An aspartate in a loop of the target, a cupin from Halobacteria, lies within reach of both the heavy and the light chain of the starting antibody Fv. It leads into a strand rich in acidic side chains.

The target sequence is MTLDAGEAVAAHDHPEREIVLYLIEGAIELTLDDEEYDLTAGDIVRFDGRREVSPRAIEPSVALILLAERSSD

The starting design is VH: EVQLVESGGGLVKPGGSLRLSCAASGFTFSSTGMNWVRQAPGKGLEWVGRISSKSKGGPTDYAAPVKGRFTISRDDSKNTLYLQMNSLKSEDTAVYYCTTNRYDEAISELYIYWGQGTLVTVSS VL: QSVLTQPPSVSGAPGQRVTISCTGSSSNIGGGNLVYWYQQLPGTAPKLIIYGEDYRPSGVPDRFSASKSGPSASLAITGLQAEDEADYYCQSRDDSLTEDRVFGTGTKVTVL

Structure prediction before any mutation:
Amino acid sequence: MTLDAGEAVAAHDHPEREIVLYLIEGAIELTLDDEEYDLTAGDIVRFDGRREVSPRAIEPSVALILLAERSSD
Amino acid sequence: EVQLVESGGGLVKPGGSLRLSCAASGFTFSSTGMNWVRQAPGKGLEWVGRISSKSKGGPTDYAAPVKGRFTISRDDSKNTLYLQMNSLKSEDTAVYYCTTNRYDEAISELYIYWGQGTLVTVSS
Amino acid sequence: QSVLTQPPSVSGAPGQRVTISCTGSSSNIGGGNLVYWYQQLPGTAPKLIIYGEDYRPSGVPDRFSASKSGPSASLAITGLQAEDEADYYCQSRDDSLTEDRVFGTGTKVTVL
């Protein structure tokens, strides 16, 4: 995922998945539901795919996104 | 336990001003975005606006009917959300709720918290 | 501007199934945005009963279910009970607005 400065992804979810976001380059404001996180290069976040996620790039950013099948145990 | 408690509602004349407060507890307020939602008597729910937790003053967004008249602010040192309402109109008469969504990763549960609401009546 | 359209009222006898439609557009439900459903009992704040693909909060009976197809969503209540008599609202984000949320027009469920 590549975002230009000020570019945001509209809020969305990934049902039945576990999400790992690795910020390779840049800075992102990540909103999960109404909880807000500041990410900088090198940060890794893991969250439940049921959450409504909306990343917004503060500067040109490159992120790796992994969608893993969620265990129900 | 998360609690949201609105206050400051009352009777006001058209063209007047009123400031609502929402006292928050039981969560990290300073990292949480907040919303105002209103409901006119006997009518449906209407989103009023939102304030982000980030950057000085937090980015704000407003519904078209209130844009330019209402201002959302927050004081993170007091865990308090505010709604300043100016140039009030009869159509602003409603119960005003503060609300926020939080997720508990340990039990995979979404919680949508609402206060009890505070009534604003705009009447001559 | 965007609004989610719901029938003003639906009714059913105890034990029956009722459905509540929620019709939006490509800028909200049709854009892949989550749909939230609220129950509001008289004199109280709304309560989340289901969101997304049948995600029910703890304590909400499994007789509540939801689905989404294109720009439309539906809430179903099976085994209708007297305590289900309430107002019901859908809600989604709207991509044509920055971070605006749009609510449905509301549906009164009456238990006969």
């Amino acid at each position: 995922m590549t975002l230009d400065a000020g570019e945001a992804v509209a809020a969305h979810d990934h049902p039945e998945r576990e999400i790992v976001l690795y910020l390779i380059e840049g800075a992102i404001e990540l909103t999960l539901d109404d909880e807000e996180y500041d990410l900088t290069a090198g940060d890794i976040v893991r969250f439940d795919g049921r959450r409504e996620v909306s990343p917004r790039a503060i500067e040109p950013s490159v992120a790796l996104i992994l969608l893993a099948e969620r265990s129900s145990d | 336990e998360v609690q949201l408690v609105e206050s400051g509602g009352g009777l006001v004349k058209p063209g007047g001003s009123l400031r609502l407060s929402c006292a928050a507890s039981g969560f990290t307020f300073s990292s949480t975005g907040m919303n105002w939602v209103r409901q006119a008597p006997g009518k449906g729910l209407e989103w009023v606006g939102r304030i982000s937790s980030k950057s000085k003053g937090g980015p704000t967004d407003y519904a078209a009917p209130v844009k330019g008249r209402f201002t959302i602010s927050r004081d993170d040192s007091k865990n308090t959300l505010y709604l300043q309402m100016n140039s009030l109109k009869s159509e602003d008469t409603a119960v005003y709720y503060c609300t926020t969504n939080r997720y508990d990763e340990a039990i995979s549960e979404l919680y949508i918290y609402w206060g009890q609401g505070t009534l604003v009546t705009v009447s001559s | 501007q965007s609004v989610l359209t719901q029938p003003p009222s639906v009714s059913g006898a105890p034990g029956q199934r009722v459905t509540i439609s929620c019709t939006g557009s490509s800028s909200n439900i049709g854009g892949g945005n989550l749909v939230y459903w609220y129950q509001q009992l008289p004199g109280t704040a709304p309560k989340l009963i289901i969101y997304g693909e049948d995600y029910r909060p703890s304590g909400v009976p499994d007789r509540f279910s939801a689905s989404k197809s294109g720009p439309s969503a539906s809430l179903a209540i099976t085994g209708l009970q007297a305590e289900d008599e309430a107002d019901y609202y859908c809600q989604s984000r709207d991509d044509s607005l920055t971070e605006d949320r749009v609510f449905g027009t509301g549906t009164k469920v009456t238990v006969l």

Numbering runs sequentially along each chain. All structures and shifts in binding are computed predictions, unconfirmed by measurement.

That aspartate, target Asp34, initially meets the backbone of heavy Gly33 and Asn101 and the charges of heavy Arg50 and light Arg101. Heavy-chain loops also follow target Glu35 to Asp38, while the light chain lies over target Ala11 to Pro15 and Arg50 to Glu52.

Trial 1 changes heavy tyrosine 103 to tryptophan and light arginine 93 to lysine, and is predicted to strengthen binding. In CDR-H3, tryptophan gives up the tyrosine's hydrogen bond to target Asp48 but still rests against target Asp48, Arg50 and Arg51, a surface that may suit its broader ring. In CDR-L3, lysine keeps the salt bridge to target Glu52 and leaves target Ala11. Heavy Glu105 also withdraws from the like charge of target Asp48. Neither change can be credited alone, and both are carried forward.

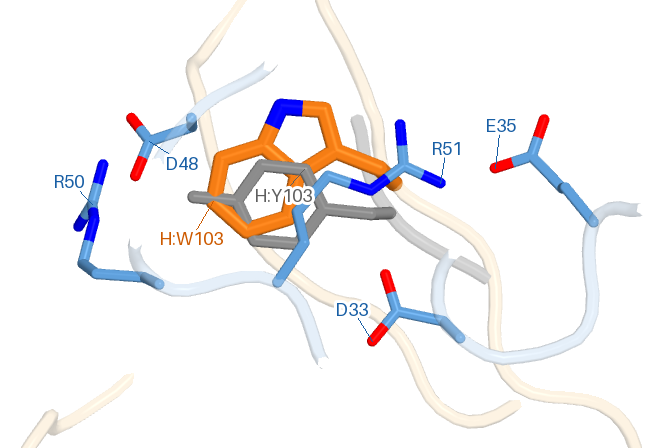
Heavy tyrosine 103 to tryptophan near target Asp48, Arg50 and Arg51, with the old side chain gray, the new one orange and target residues blue. These views use one predicted model apiece and draw its polar contacts as dashes; the text counts only contacts that most of the models share.

Trial 2 changes heavy arginine 102 to leucine and light leucine 34 to methionine, which is predicted to diminish binding sharply. Leucine in CDR-H3 cannot replace the arginine's salt bridge to target Glu35. The antibody shifts, and light residue 34 in CDR-L1 moves from target His12, Asp13 and Glu52 to Ala8. Either change could be responsible, and neither is kept.

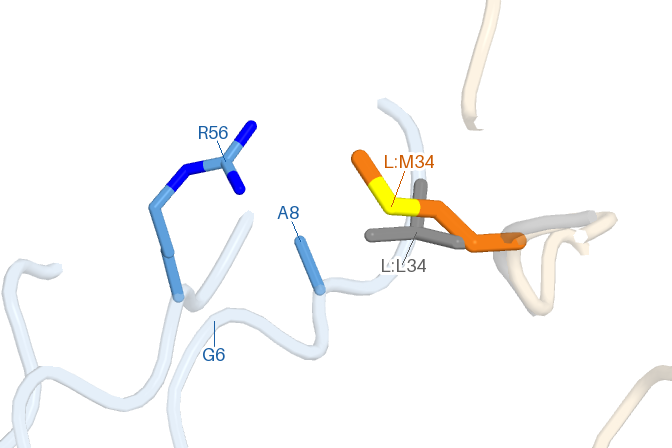
Light leucine 34 to methionine near target Gly6, Ala8 and Arg56, with the old binder laid onto the new pose.

In trial 3, heavy arginine 50 to alanine with light arginine 101 to glutamine is predicted to weaken binding greatly. No reliable bound arrangement emerges. Light Arg101 in CDR-L3 pairs with target Asp34 in the best design so far, whereas heavy Arg50 in CDR-H2 no longer has a stable contact. Removing both positive charges may leave this acidic patch poorly compensated.

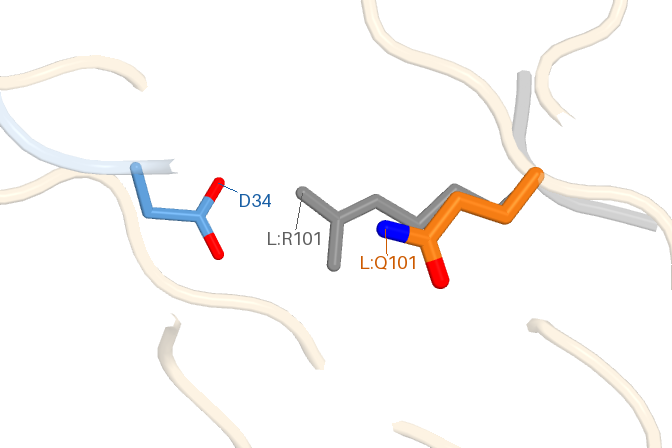
Light arginine 101 to glutamine near target Asp34, overlaid on the earlier pose.

Trial 4, heavy asparagine 101 to arginine, is predicted to leave binding about the same. The asparagine in CDR-H3 holds target Asp34 through backbone hydrogen bonds and packing. Arginine adds salt bridges to target Asp34 and Glu52, but light Arg101 and Lys93 lose their respective bridges to those residues. The charges appear mostly to trade partners, and the asparagine stays.

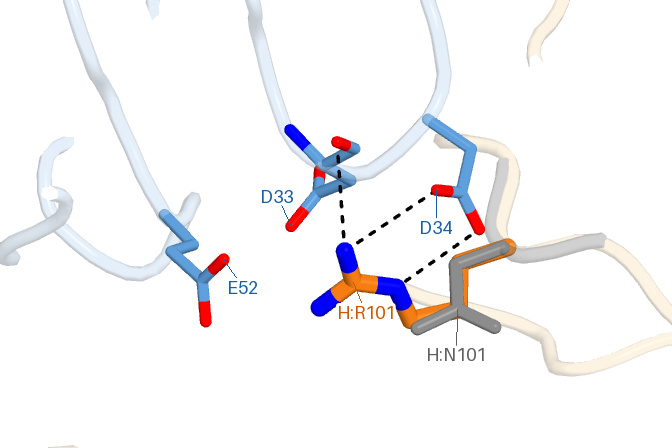
Heavy asparagine 101 to arginine beside target Asp33, Asp34 and Glu52.

Trial 5 changes heavy glycine 33 to aspartate, and predicted binding is much diminished. The glycine in CDR-H1 bonds backbone to backbone with target Asp34, and the variant has no dependable placement. A side chain may crowd this close approach, and a negative one would also face target acids.

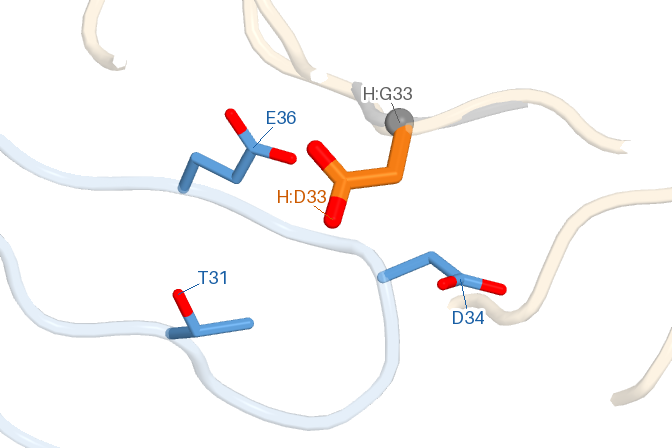
Heavy glycine 33 to aspartate near target Thr31, Asp34 and Glu36, overlaid on the earlier pose.

Heavy threonine 32 to tyrosine, in trial 6, is predicted to weaken binding severely. The threonine only grazes target Asp34, so lost contact hardly explains why the variant finds no convincing fit. The large ring may disturb CDR-H1, whose residues on either side bond to the target backbone.

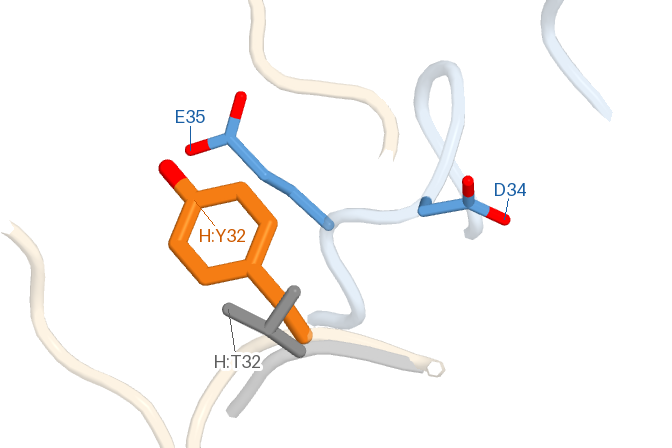
Heavy threonine 32 to tyrosine near target Asp34 and Glu35, overlaid on the earlier pose.

Trial 7 changes light tyrosine 36 to serine and is predicted to diminish binding greatly. The tyrosine in CDR-L1 hydrogen bonds to target Glu52, while the variant cannot be placed with confidence. Serine retains a hydroxyl but probably lacks the reach, and losing the ring may leave a cavity.

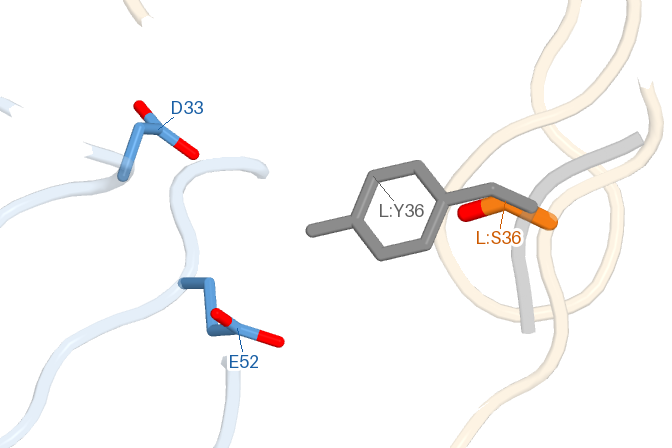
Light tyrosine 36 to serine near target Asp33 and Glu52, overlaid on the earlier pose.

In trial 8, heavy lysine 56 to asparagine is predicted to weaken binding substantially. The lysine in CDR-H2 lies against target Glu29 and Glu36 and forms a salt bridge with the latter. Short, neutral asparagine yields no reliable complex, suggesting that this acidic surface calls for length, positive charge or both.

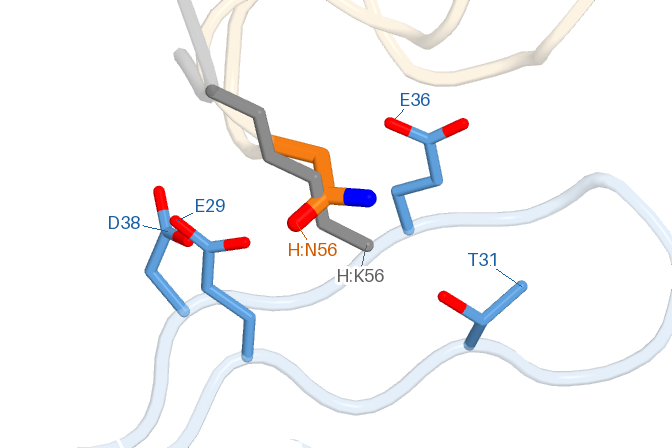
Heavy lysine 56 to asparagine near target Glu29, Glu36 and Asp38, overlaid on the earlier pose.

Trial 9, heavy serine 31 to aspartate, is predicted to diminish binding. The serine in CDR-H1 shares a backbone hydrogen bond with target Glu36, whereas aspartate merely brushes target Glu35. Repulsion from these glutamates plausibly pushes the backbones apart, so the serine is retained.

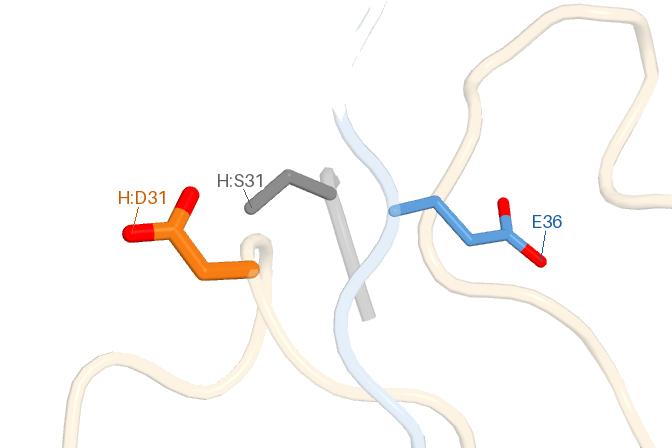
Heavy serine 31 to aspartate beside target Glu36.

Trial 10 combines heavy arginine 102 to methionine with light leucine 34 to isoleucine, and predicted binding is far weaker. The resulting complex is too uncertain to assign contacts. Methionine is long but cannot form the salt bridge to target Glu35, and isoleucine reshapes the side chain lying on target His12, Asp13 and Glu52. This trial cannot separate the two effects.

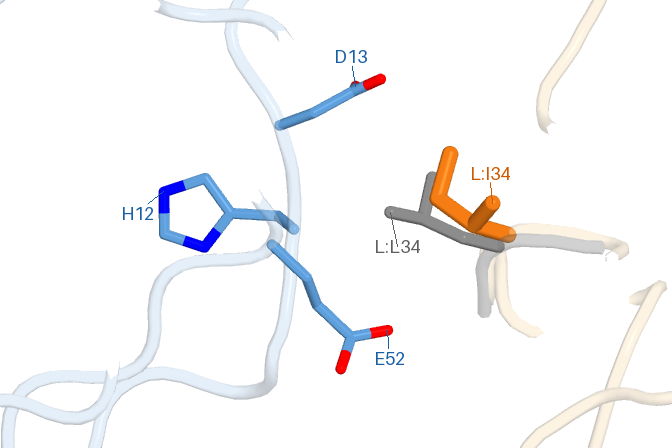
Light leucine 34 to isoleucine near target His12, Asp13 and Glu52, overlaid on the earlier pose.

Trial 11 changes heavy lysine 56 to arginine and is predicted to boost binding. Arginine preserves the lysine's contacts with target Glu29 and Glu36. It adds a salt bridge to target Asp38 and hydrogen bonds to target Thr31 and the backbone of Leu30 and Tyr37. Its broad guanidinium group can engage several acceptors at once, which apparently outweighs a salt bridge lost between heavy Glu105 and target Arg51. The change joins the best design so far.

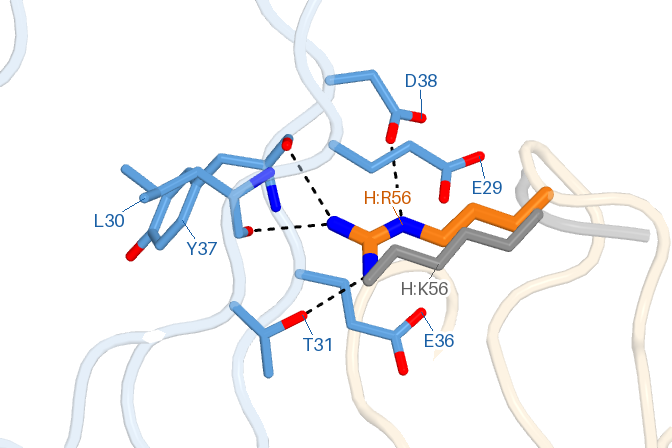
Heavy lysine 56 to arginine among target Glu29, Leu30, Thr31, Glu36, Tyr37 and Asp38.

In trial 12, heavy arginine 56 to asparagine with light tyrosine 51 to phenylalanine is predicted to weaken binding sharply. No trustworthy placement is found. The light framework tyrosine makes only marginal contact with target Arg50, while the heavy arginine spans the acidic strands. Given trial 8, the asparagine is the likelier cause.

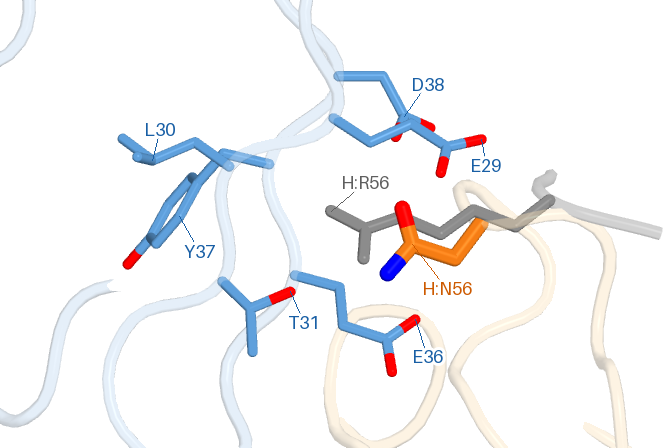
Heavy arginine 56 to asparagine near target Glu29, Glu36 and Asp38, overlaid on the earlier pose.

Trial 13, heavy glycine 33 to asparagine, is predicted to diminish binding greatly. The antibody binds in a different arrangement, with this residue leaving target Asp34 for Asp4 and Pro60. Since neutral asparagine fares poorly, as aspartate does, the position probably depends on glycine's small size or backbone freedom.

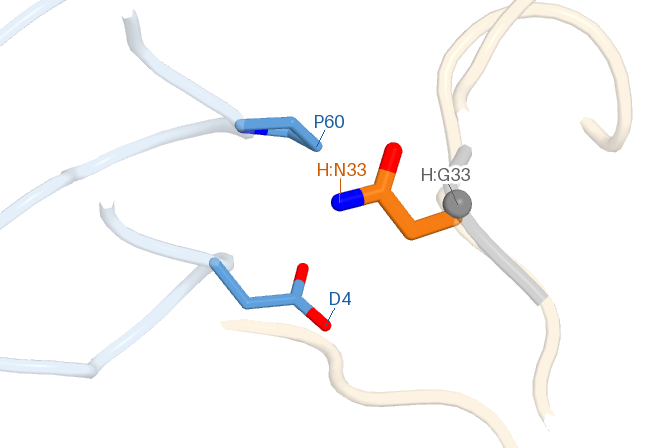
Heavy glycine 33 to asparagine near target Asp4 and Pro60, with the old binder laid onto the new pose.

Trial 14 changes light asparagine 33 to tyrosine, which is predicted to strengthen binding. The asparagine in CDR-L1 has no persistent partner, whereas the ring reaches target Ala10 and Ala11, small nonpolar residues suited to packing against it. Light Tyr51 and Glu99 gain hydrogen bonds to the backbone of target Arg50 and Ala11, respectively, and light Tyr55 settles against target Asp13. The tyrosine is carried forward.

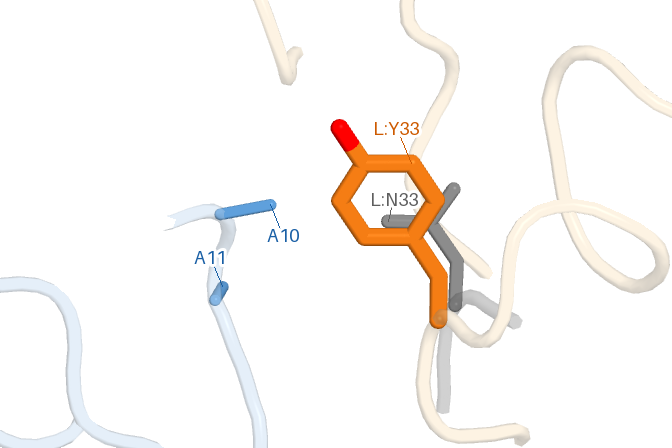
Light asparagine 33 to tyrosine beside target Ala10 and Ala11.

Light glutamate 53 to methionine, in trial 15, is predicted to weaken binding. Both side chains lie against target Pro15 from CDR-L2, and heavy Thr32 even gains packing on target Asp34. The contacts do not explain the decline, and the glutamate stays.

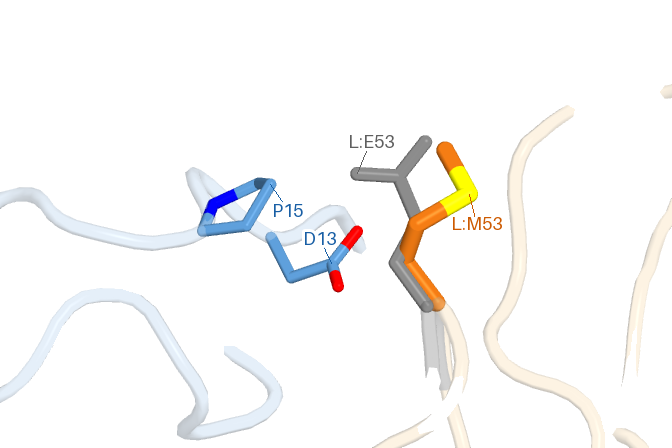
Light glutamate 53 to methionine beside target Asp13 and Pro15.

Trial 16 changes heavy serine 53 to glycine and heavy arginine 56 to asparagine, and is predicted to diminish binding severely. The variant has no credible bound position. Both original residues grip target Glu36 from CDR-H2, the serine through its hydroxyl and backbone. Asparagine at heavy 56 is already unfavorable alone, so the glycine's effect remains unknown.

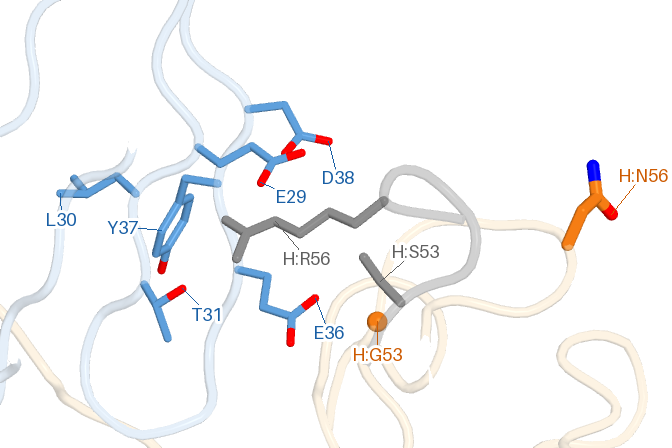
Heavy serine 53 to glycine and arginine 56 to asparagine near target Glu29, Glu36 and Asp38, overlaid on the earlier pose.

In trial 17, light leucine 34 to isoleucine leaves predicted binding essentially unchanged. Isoleucine covers the same target residues, His12, Asp13 and Glu52, and is not adopted. This tolerance points to the loss of heavy Arg102 as the main cause in trial 10, although the surrounding design now differs.

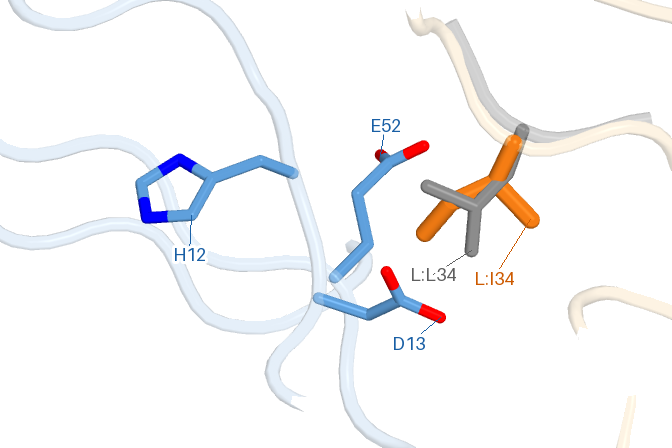
Light leucine 34 to isoleucine beside target His12, Asp13 and Glu52.

Trial 18, light arginine 101 to histidine, is predicted to have little effect on binding. Histidine drops the salt bridge to target Asp34, and light Glu99 loses its bond to target Ala11, while heavy Thr32 gains packing on target Asp34. The bridge thus seems dispensable with heavy Arg50 present, but the arginine is retained.

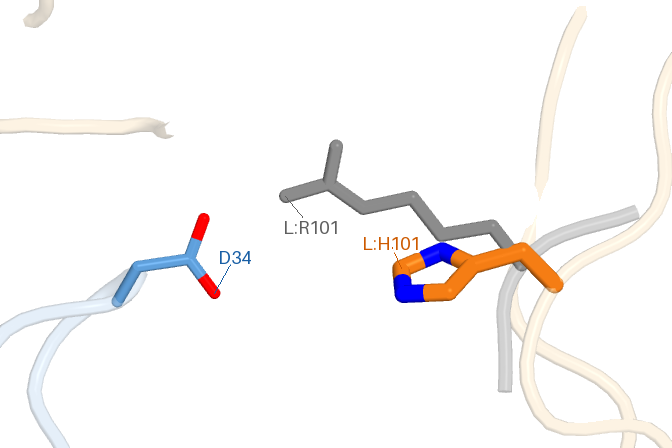
Light arginine 101 to histidine near target Asp34.

The best design overall is that of trial 14, carrying heavy Arg56 and Trp103 with light Tyr33 and Lys93. Its interface is modelled with confidence, and it is predicted to bind far more strongly than the starting design.

Its sequence is VH: EVQLVESGGGLVKPGGSLRLSCAASGFTFSSTGMNWVRQAPGKGLEWVGRISSKSRGGPTDYAAPVKGRFTISRDDSKNTLYLQMNSLKSEDTAVYYCTTNRWDEAISELYIYWGQGTLVTVSS VL: QSVLTQPPSVSGAPGQRVTISCTGSSSNIGGGYLVYWYQQLPGTAPKLIIYGEDYRPSGVPDRFSASKSGPSASLAITGLQAEDEADYYCQSKDDSLTEDRVFGTGTKVTVL

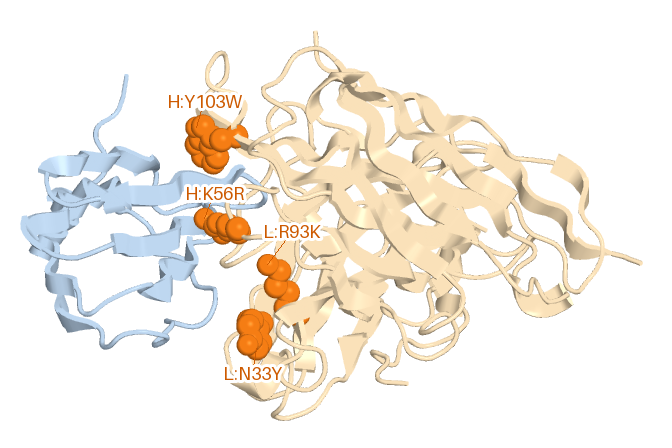
The final complex, with the target pale blue, the binder pale orange and side chains that differ from the start as orange spheres.

Against this target, the predictions favor close backbone pairing with target Asp34 and Glu36, supported by compact, uncharged heavy residues 31 to 33, especially Gly33. They favor long positive side chains along the acidic strands: arginine at heavy 56 for target Glu36 and Asp38, and probably at heavy 102 for target Glu35. Target Glu52 is well served by light Tyr36 and Lys93. Aromatic rings suit light 33, over target Ala10 and Ala11, and apparently heavy 103, over target Asp48, Arg50 and Arg51. Light 34 accepts leucine or isoleucine, and extra positive charge at heavy 101 brings no predicted gain. The predictions argue against acids or added bulk in CDR-H1, methionine at light 53, and short replacements at heavy 56 or light 36.